Scientist: The surface our minibinder covers is a patch of strands and loops, with a little helix, on a glyoxalase-like domain-containing protein from Actinomycetes.

The target is: MHRILLREVIVDVPSAALDASRRFWAEALAASPRVVGDAGEFTSLDDAAALPHVAVQDVGTTPARYHLDLESDDVDAEVARLVRLGGTEVCRGDGLVVVADPAGLLLCVLPPESDEFATRSRAVE

The starting binder is: GTIVVTVNVPREDAGKAANELMEEYGLTSRDFLSAQMVDNTLIATYRDKDGQEYEFHFELVPN

Here is the predicted structure of the unmutated complex.
């Protein structure tokens, strides 16, 4: 038994659309944008009118899409569970694992980073 | 140009295959860009620090 939390929705945009998408989502969600990440590749939308958290990520030349961040206190157990459910492990590193659902929609499984994990996470088998 | 590699792999082993290809080409998870499913093939895209792009095509097969 381990715990999970759907923490974040990520808006993945090509670099050419980054400024416009950042402004759109910050205003749409009444949020304060803050550039983060080692290369500034993420924009956190702080205090957004949203639950869960929302961010915008620069994905270079890849097409726009959404992906999800799922926090777990046992990343390997959660990835094994998702694979049993029909998911496919795509890549892993630095404690994070990218999984594709059966249709190719992406989620990242990572250790808890949010304050909400303790109070909002749910136990799964 | 993009370096394209295709492997046939059971879905449950795709992660292991991906790690082996990343090691072969000197890639880390920081080089990962995206993935998509086209029919029964998972296509994972990477770009290294020199700007070289890679597409790994995992043709998913029954066990």

Colleague: The structures and binding effects are all model predictions, so experiments might show otherwise. Each mutant is compared with the template, the best design so far.

Scientist: Pick the word for binding with R47Q: stronger or weaker?

Colleague: Neither; it is predicted to be about equal, so the template stays. The binder's Arg47, on strand 3, hydrogen-bonds to target Thr61, while glutamine finds no steady contact. That bond seems dispensable.

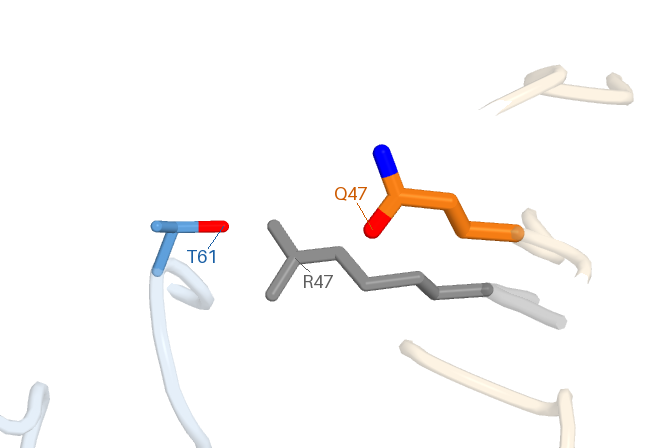
R47Q beside target Thr61, with the old side chain gray, the new one orange and target residues blue. Each close-up shows one of several predicted models, with close polar atoms joined by dashes; the description keeps to bonds found in a majority of the models.

Scientist: Consider R11E. Does it raise, lower or preserve binding?

Colleague: It lowers predicted binding sharply. From helix 1, binder Arg11 hydrogen-bonds to the backbone of target Val83 and Gly87 and rests against Gly86 and Thr88. The mutant has no reliable placement, plausibly because glutamate cannot donate those bonds.

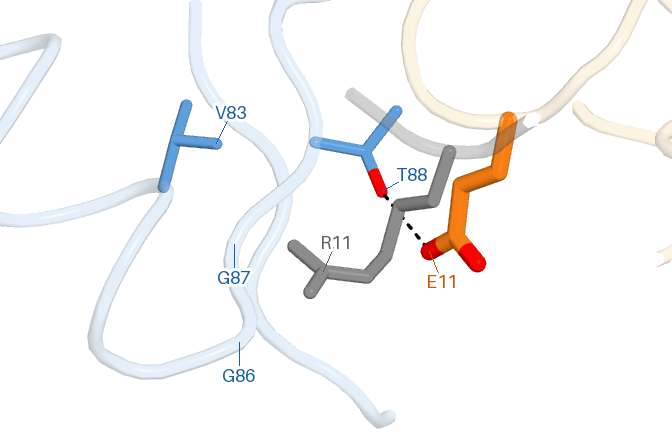
R11E with target Val83, Gly86, Gly87 and Thr88.

Scientist: Would you keep S29Y or drop it?

Colleague: Either way; predicted binding hardly shifts, and the template stands. Binder Ser29, in a loop, touches target Gly93. Tyrosine also reaches Arg92 and hydrogen-bonds to Asp94, while binder Met22 meets target Cys91. The contacts don't explain why nothing is gained.

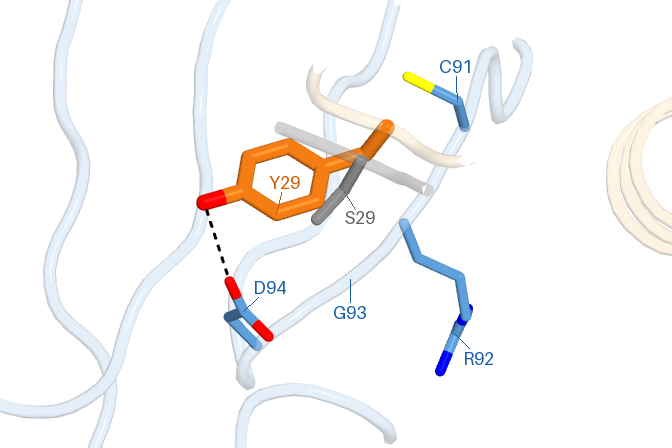
S29Y with target Cys91, Arg92, Gly93 and Asp94.

Scientist: Is F32D predicted to strengthen or weaken binding?

Colleague: To weaken it. The binder's loop residue Phe32 nestles against target Val90, Cys91, Val98 and Leu106. With aspartate the docking is uncertain, probably because a small, charged group suits that greasy patch poorly.

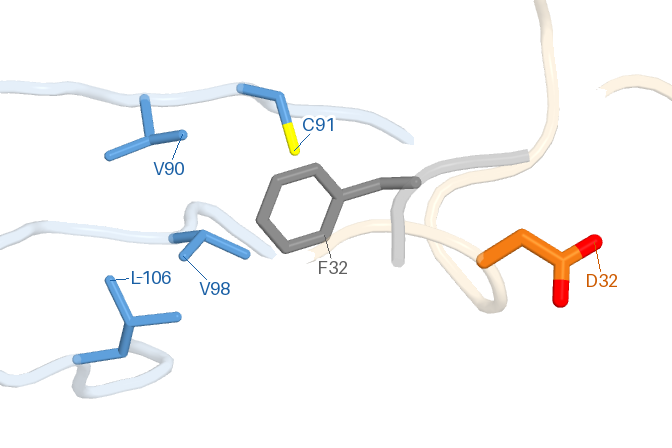
F32D laid onto the template's pose, with target Val90, Cys91, Val98 and Leu106.

Scientist: Claim: A44Y binds better than the template. Agree or disagree?

Colleague: Disagree; it is expected to bind worse. Binder Ala44, on strand 3, just grazes target Val90. The mutant finds no clear position, suggesting too little room for a ring.

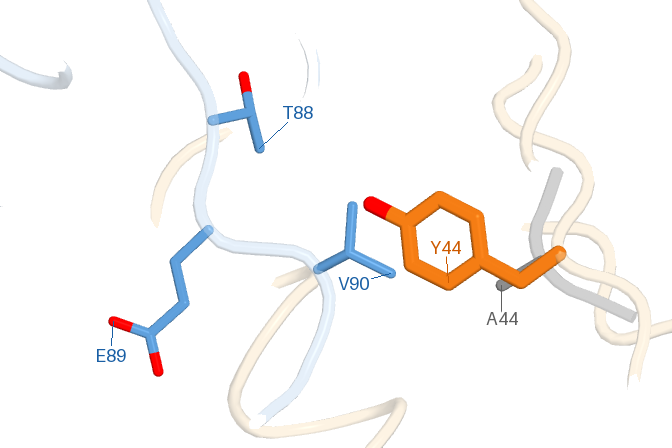
A44Y with target Thr88, Glu89 and Val90.

Scientist: Is R30A+A35L better, worse or the same?

Colleague: Far worse, by prediction, with no dependable docking. In the template, loop residue Arg30 forms a salt bridge with target Asp94. Binder Ala35, on strand 2, bonds through its backbone to target Arg65 and sits against Val90 and Leu106. Leucine may crowd that spot, but the salt bridge goes too, so the blame can't be divided.

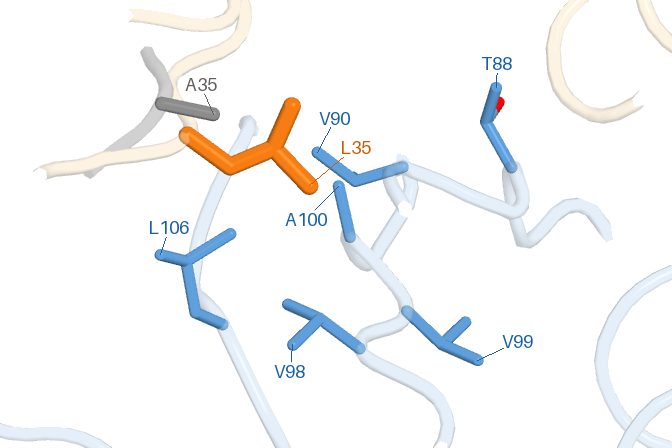
A35L laid onto the template's pose, with target Val90, Val98, Ala100 and Leu106.

Scientist: Stronger or weaker for A35Y?

Colleague: Much weaker in the model, and the binder's position becomes unclear. Alanine's methyl fits against target Val90 and Leu106, where a ring would probably push the binder's backbone away from target Arg65.

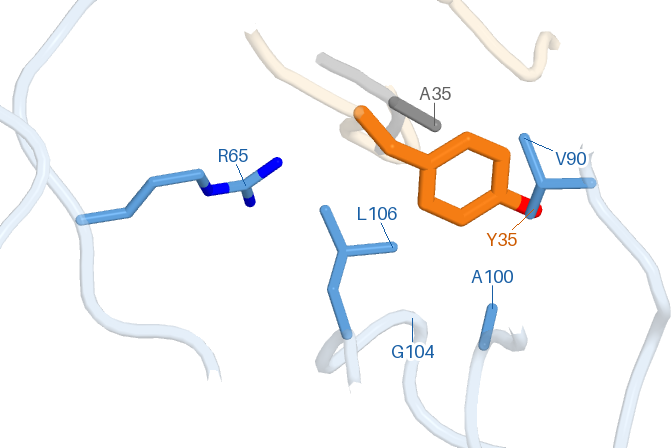
A35Y with target Arg65, Val90 and Leu106.

Scientist: Consider A44L+E53T. What happens to binding?

Colleague: It is predicted to fall steeply. Binder Ala44 only brushes target Val90, as binder Glu53, on strand 4, does target Thr61. The mutant can't be placed with confidence. Crowding at position 44 would fit the tyrosine result, though neither mutation is isolated.

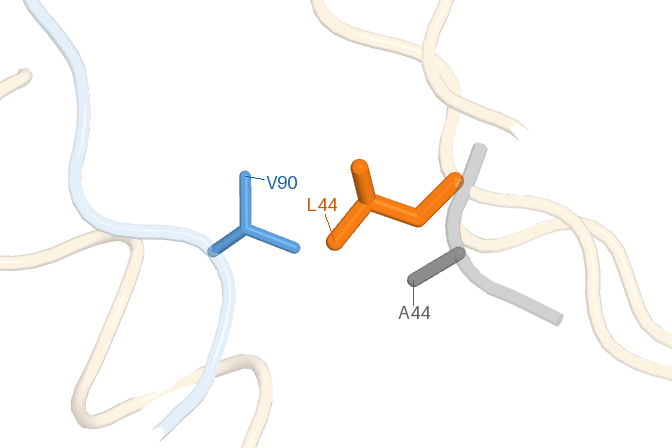
A44L with target Val90.

Scientist: Keep or drop R11P+R30V?

Colleague: Drop it; modelled binding suffers badly, and no clear arrangement emerges. Proline cannot replace arginine's bonds to the backbone of target Val83 and Gly87, and valine cannot pair with target Asp94. Either mutation could contribute.

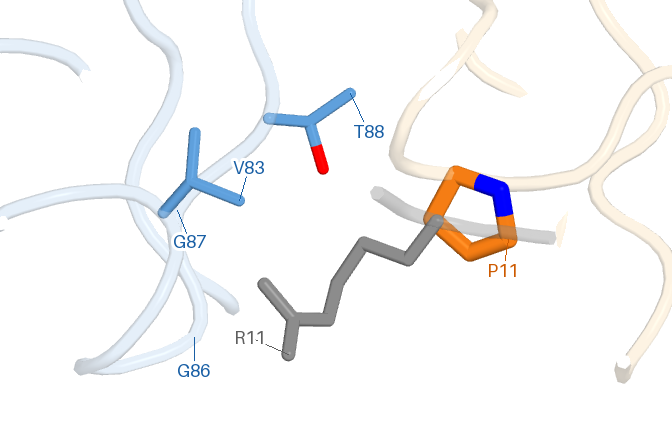
R11P with target Val83, Gly86, Gly87 and Thr88.

Scientist: Is A14Y predicted to strengthen or weaken binding?

Colleague: To weaken it greatly. Binder Ala14, on helix 1, lightly touches target Thr88 and Glu89. Tyrosine leaves the docking unresolved, perhaps because it overfills the gap between helix and target strand.

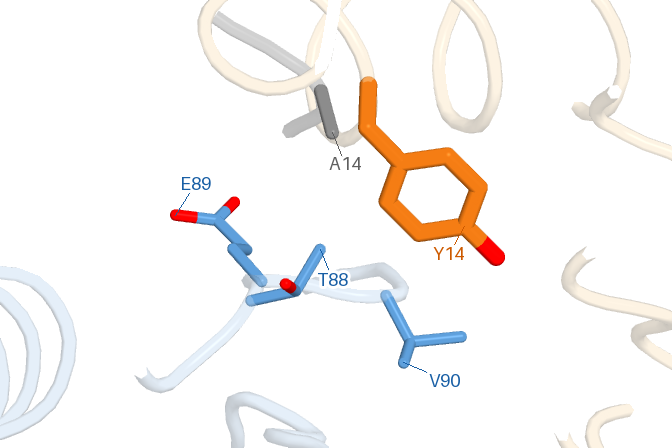
A14Y with target Thr88, Glu89 and Val90.

Scientist: Claim: G15N beats the template. Agree?

Colleague: Disagree; computed binding is far worse. Binder Gly15, on the same helix, skims target Glu89, and the mutant has no trustworthy placement. Having no side chain probably lets glycine approach where asparagine cannot.

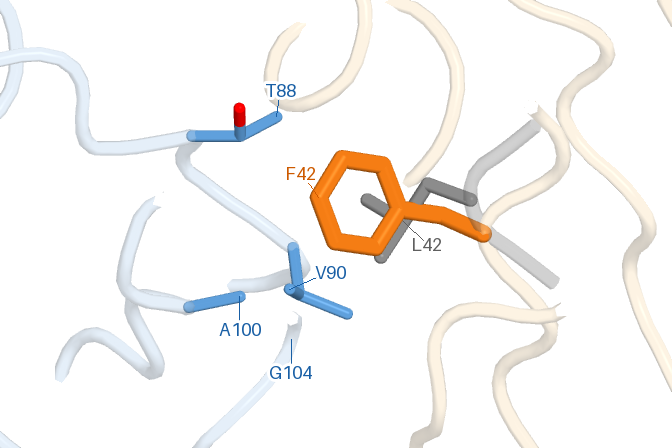
L42F with target Thr88, Val90, Ala100 and Gly104.

Scientist: And is S34A+L42F better, worse or the same?

Colleague: Worse, in the prediction. Binder Ser34, on strand 2, lies against target Thr62, and binder Leu42, on strand 3, against target Thr88. The mutant's docking is doubtful, which could reflect the lost hydroxyl, the larger ring or both.

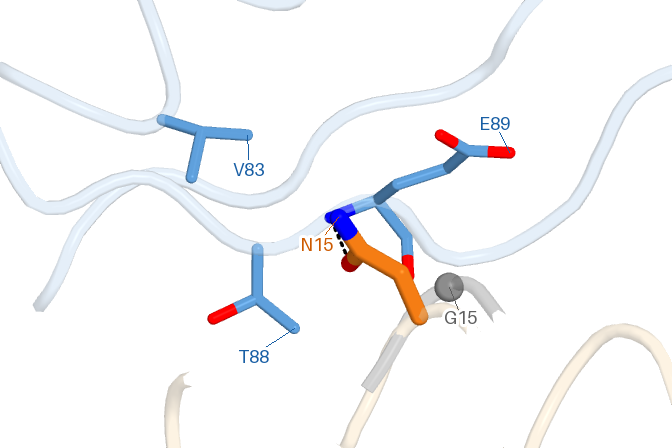
G15N with target Val83, Thr88 and Glu89.

Scientist: Pick the word for A18S+R30N: stronger or weaker?

Colleague: Stronger, as modelled, so this becomes the template. On helix 1, binder Ala18 hardly reaches target Val90, whereas serine hydrogen-bonds to its backbone. Binder Asn30 trades the salt bridge for a faint touch on target Asp94, and binder Met22 settles against target Cys91. A small hydroxyl plausibly suits exposed backbone, but this pair alone can't assign the credit.

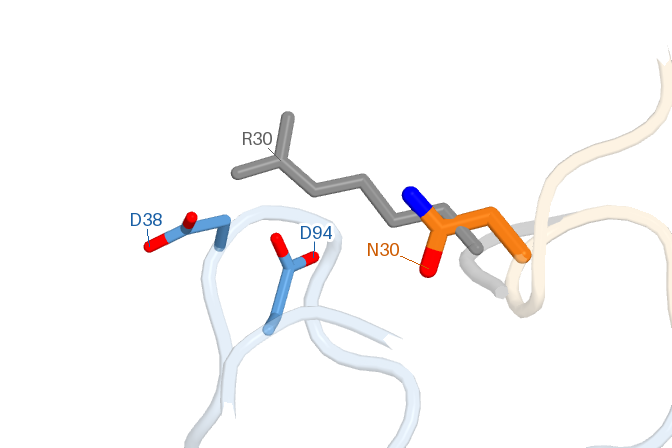
R30N with target Asp38 and Asp94.

Scientist: Does L33Q raise, lower or preserve binding?

Colleague: It lowers predicted binding. Binder Leu33, on strand 2, grazes target Thr62, and glutamine grazes both Val59 and Thr62. Such slight contacts don't explain the loss.

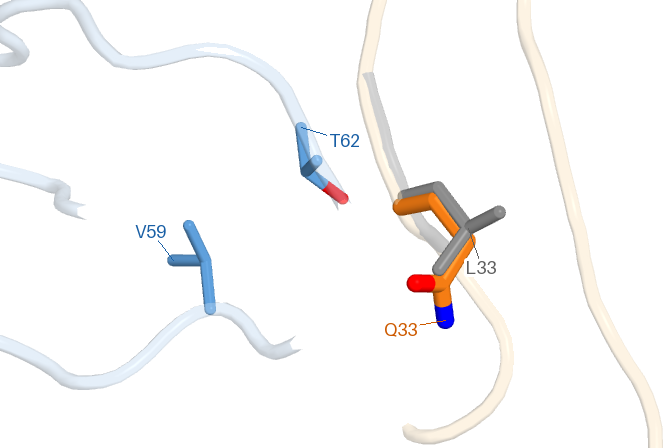
L33Q with target Val59 and Thr62.

Scientist: Would you keep A14V or drop it?

Colleague: Keep it as the new template; computed binding improves. Where alanine only brushes target Thr88 and Glu89, valine rests against Thr88. Binder Gly15 gains a backbone-to-backbone hydrogen bond with target Glu89, and binder Arg47 regains its bond to target Thr61. Valine seems to fill a space too small for tyrosine.

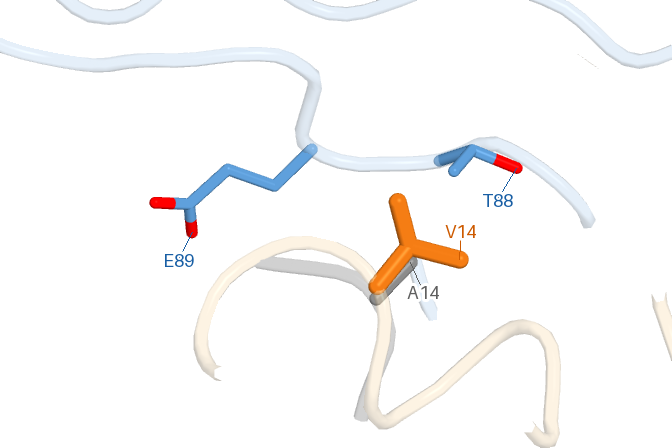
A14V with target Thr88 and Glu89.

Scientist: Is L33Y+A35I predicted to strengthen or weaken binding?

Colleague: To weaken it severely. In this template, Leu33 skims target Thr62 and Ala35 leans on target Val90, but the mutant has no convincing fit. Bulk at position 35 is again suspect, though the tyrosine may contribute.

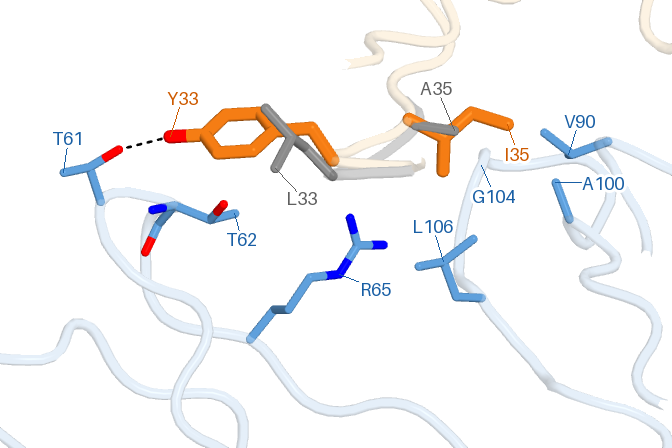
L33Y+A35I with target Thr62, Arg65, Val90 and Leu106.

Scientist: Claim: S29I is a better binder than the template. Agree or disagree?

Colleague: Agree; it is predicted to bind better and becomes the template. Binder Ser29 here only grazes target Arg92, Gly93 and Asp94. Isoleucine presses against all three, plus Cys91 and Leu96. Those nonpolar contacts may be what tyrosine lacks, although that mutant comes from an earlier template.

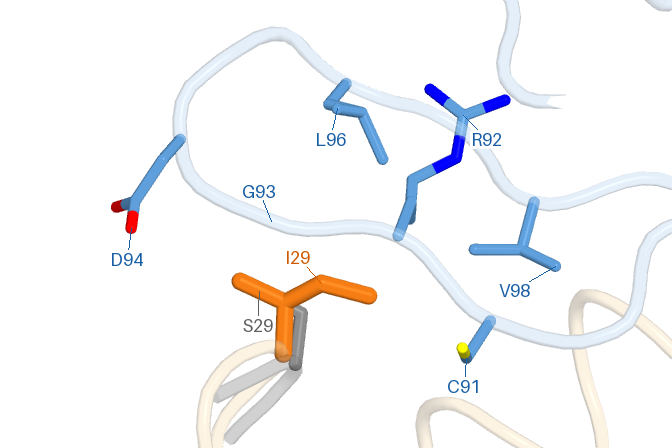
S29I with target Cys91, Arg92, Gly93, Asp94 and Leu96.

Scientist: Is N30R better, worse or the same?

Colleague: Worse, by prediction. Arginine turns asparagine's faint contact with target Asp94 back into a salt bridge, yet asparagine is favored in this background. The contacts don't say why; perhaps desolvating and immobilizing arginine costs more than the bridge returns.

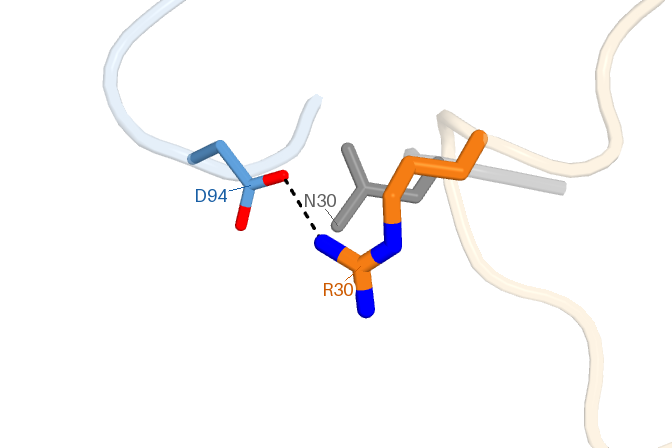
N30R with target Asp94.

Scientist: Stronger or weaker for A35V?

Colleague: Much weaker in the model. Valine keeps alanine's backbone bond to target Arg65 and adds contact with Val90 and Leu106. But binder Glu12, Phe32 and Arg47 lose their contacts with target Val83, Val90 and Thr61, respectively. Even modest bulk here seems to lever the binder out of position.

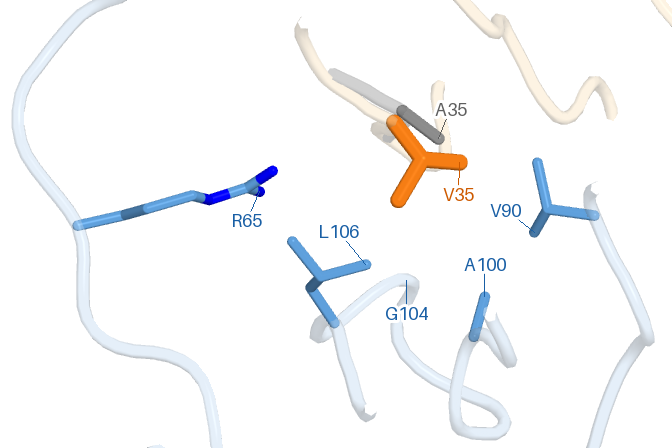
A35V with target Arg65, Val90 and Leu106.

Scientist: Which design comes out best overall?

Colleague: The one carrying A14V+A18S+S29I+R30N, which has a confidently modelled interface and is predicted to bind far better than the start.

Its sequence is: GTIVVTVNVPREDVGKASNELMEEYGLTINDFLSAQMVDNTLIATYRDKDGQEYEFHFELVPN

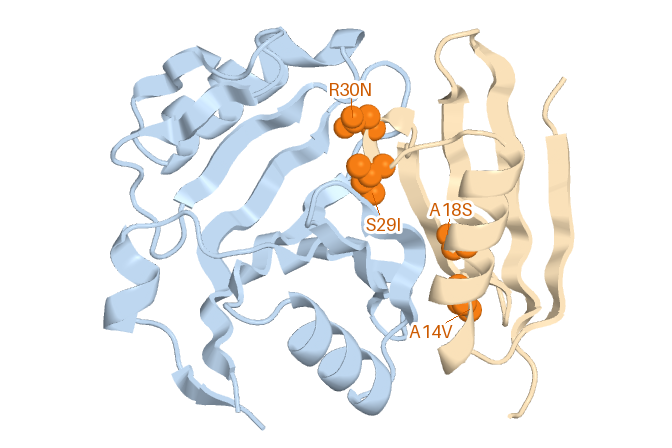
The whole final complex, with the target pale blue, the binder pale orange and side chains that differ from the start as orange spheres.

Scientist: So what does this target want from a binder?

Colleague: The predictions favor a helix that hydrogen-bonds to the target's backbone, using binder Arg11, Gly15 and Ser18, with a modestly sized Val14 against target Thr88. In the binder's loop they favor hydrophobic Ile29 and Phe32, covering the patch around target Val90, Cys91 and Leu96, and asparagine over arginine at position 30. Binder Ala35 is best left small, its backbone bonded to target Arg65.

They disfavor acidic residues at binder positions 11 and 32, tyrosine at 14, glutamine at 33, and added bulk at 15, 35 or 44. Judge a new contact by the whole interface, since a local gain can come with losses elsewhere.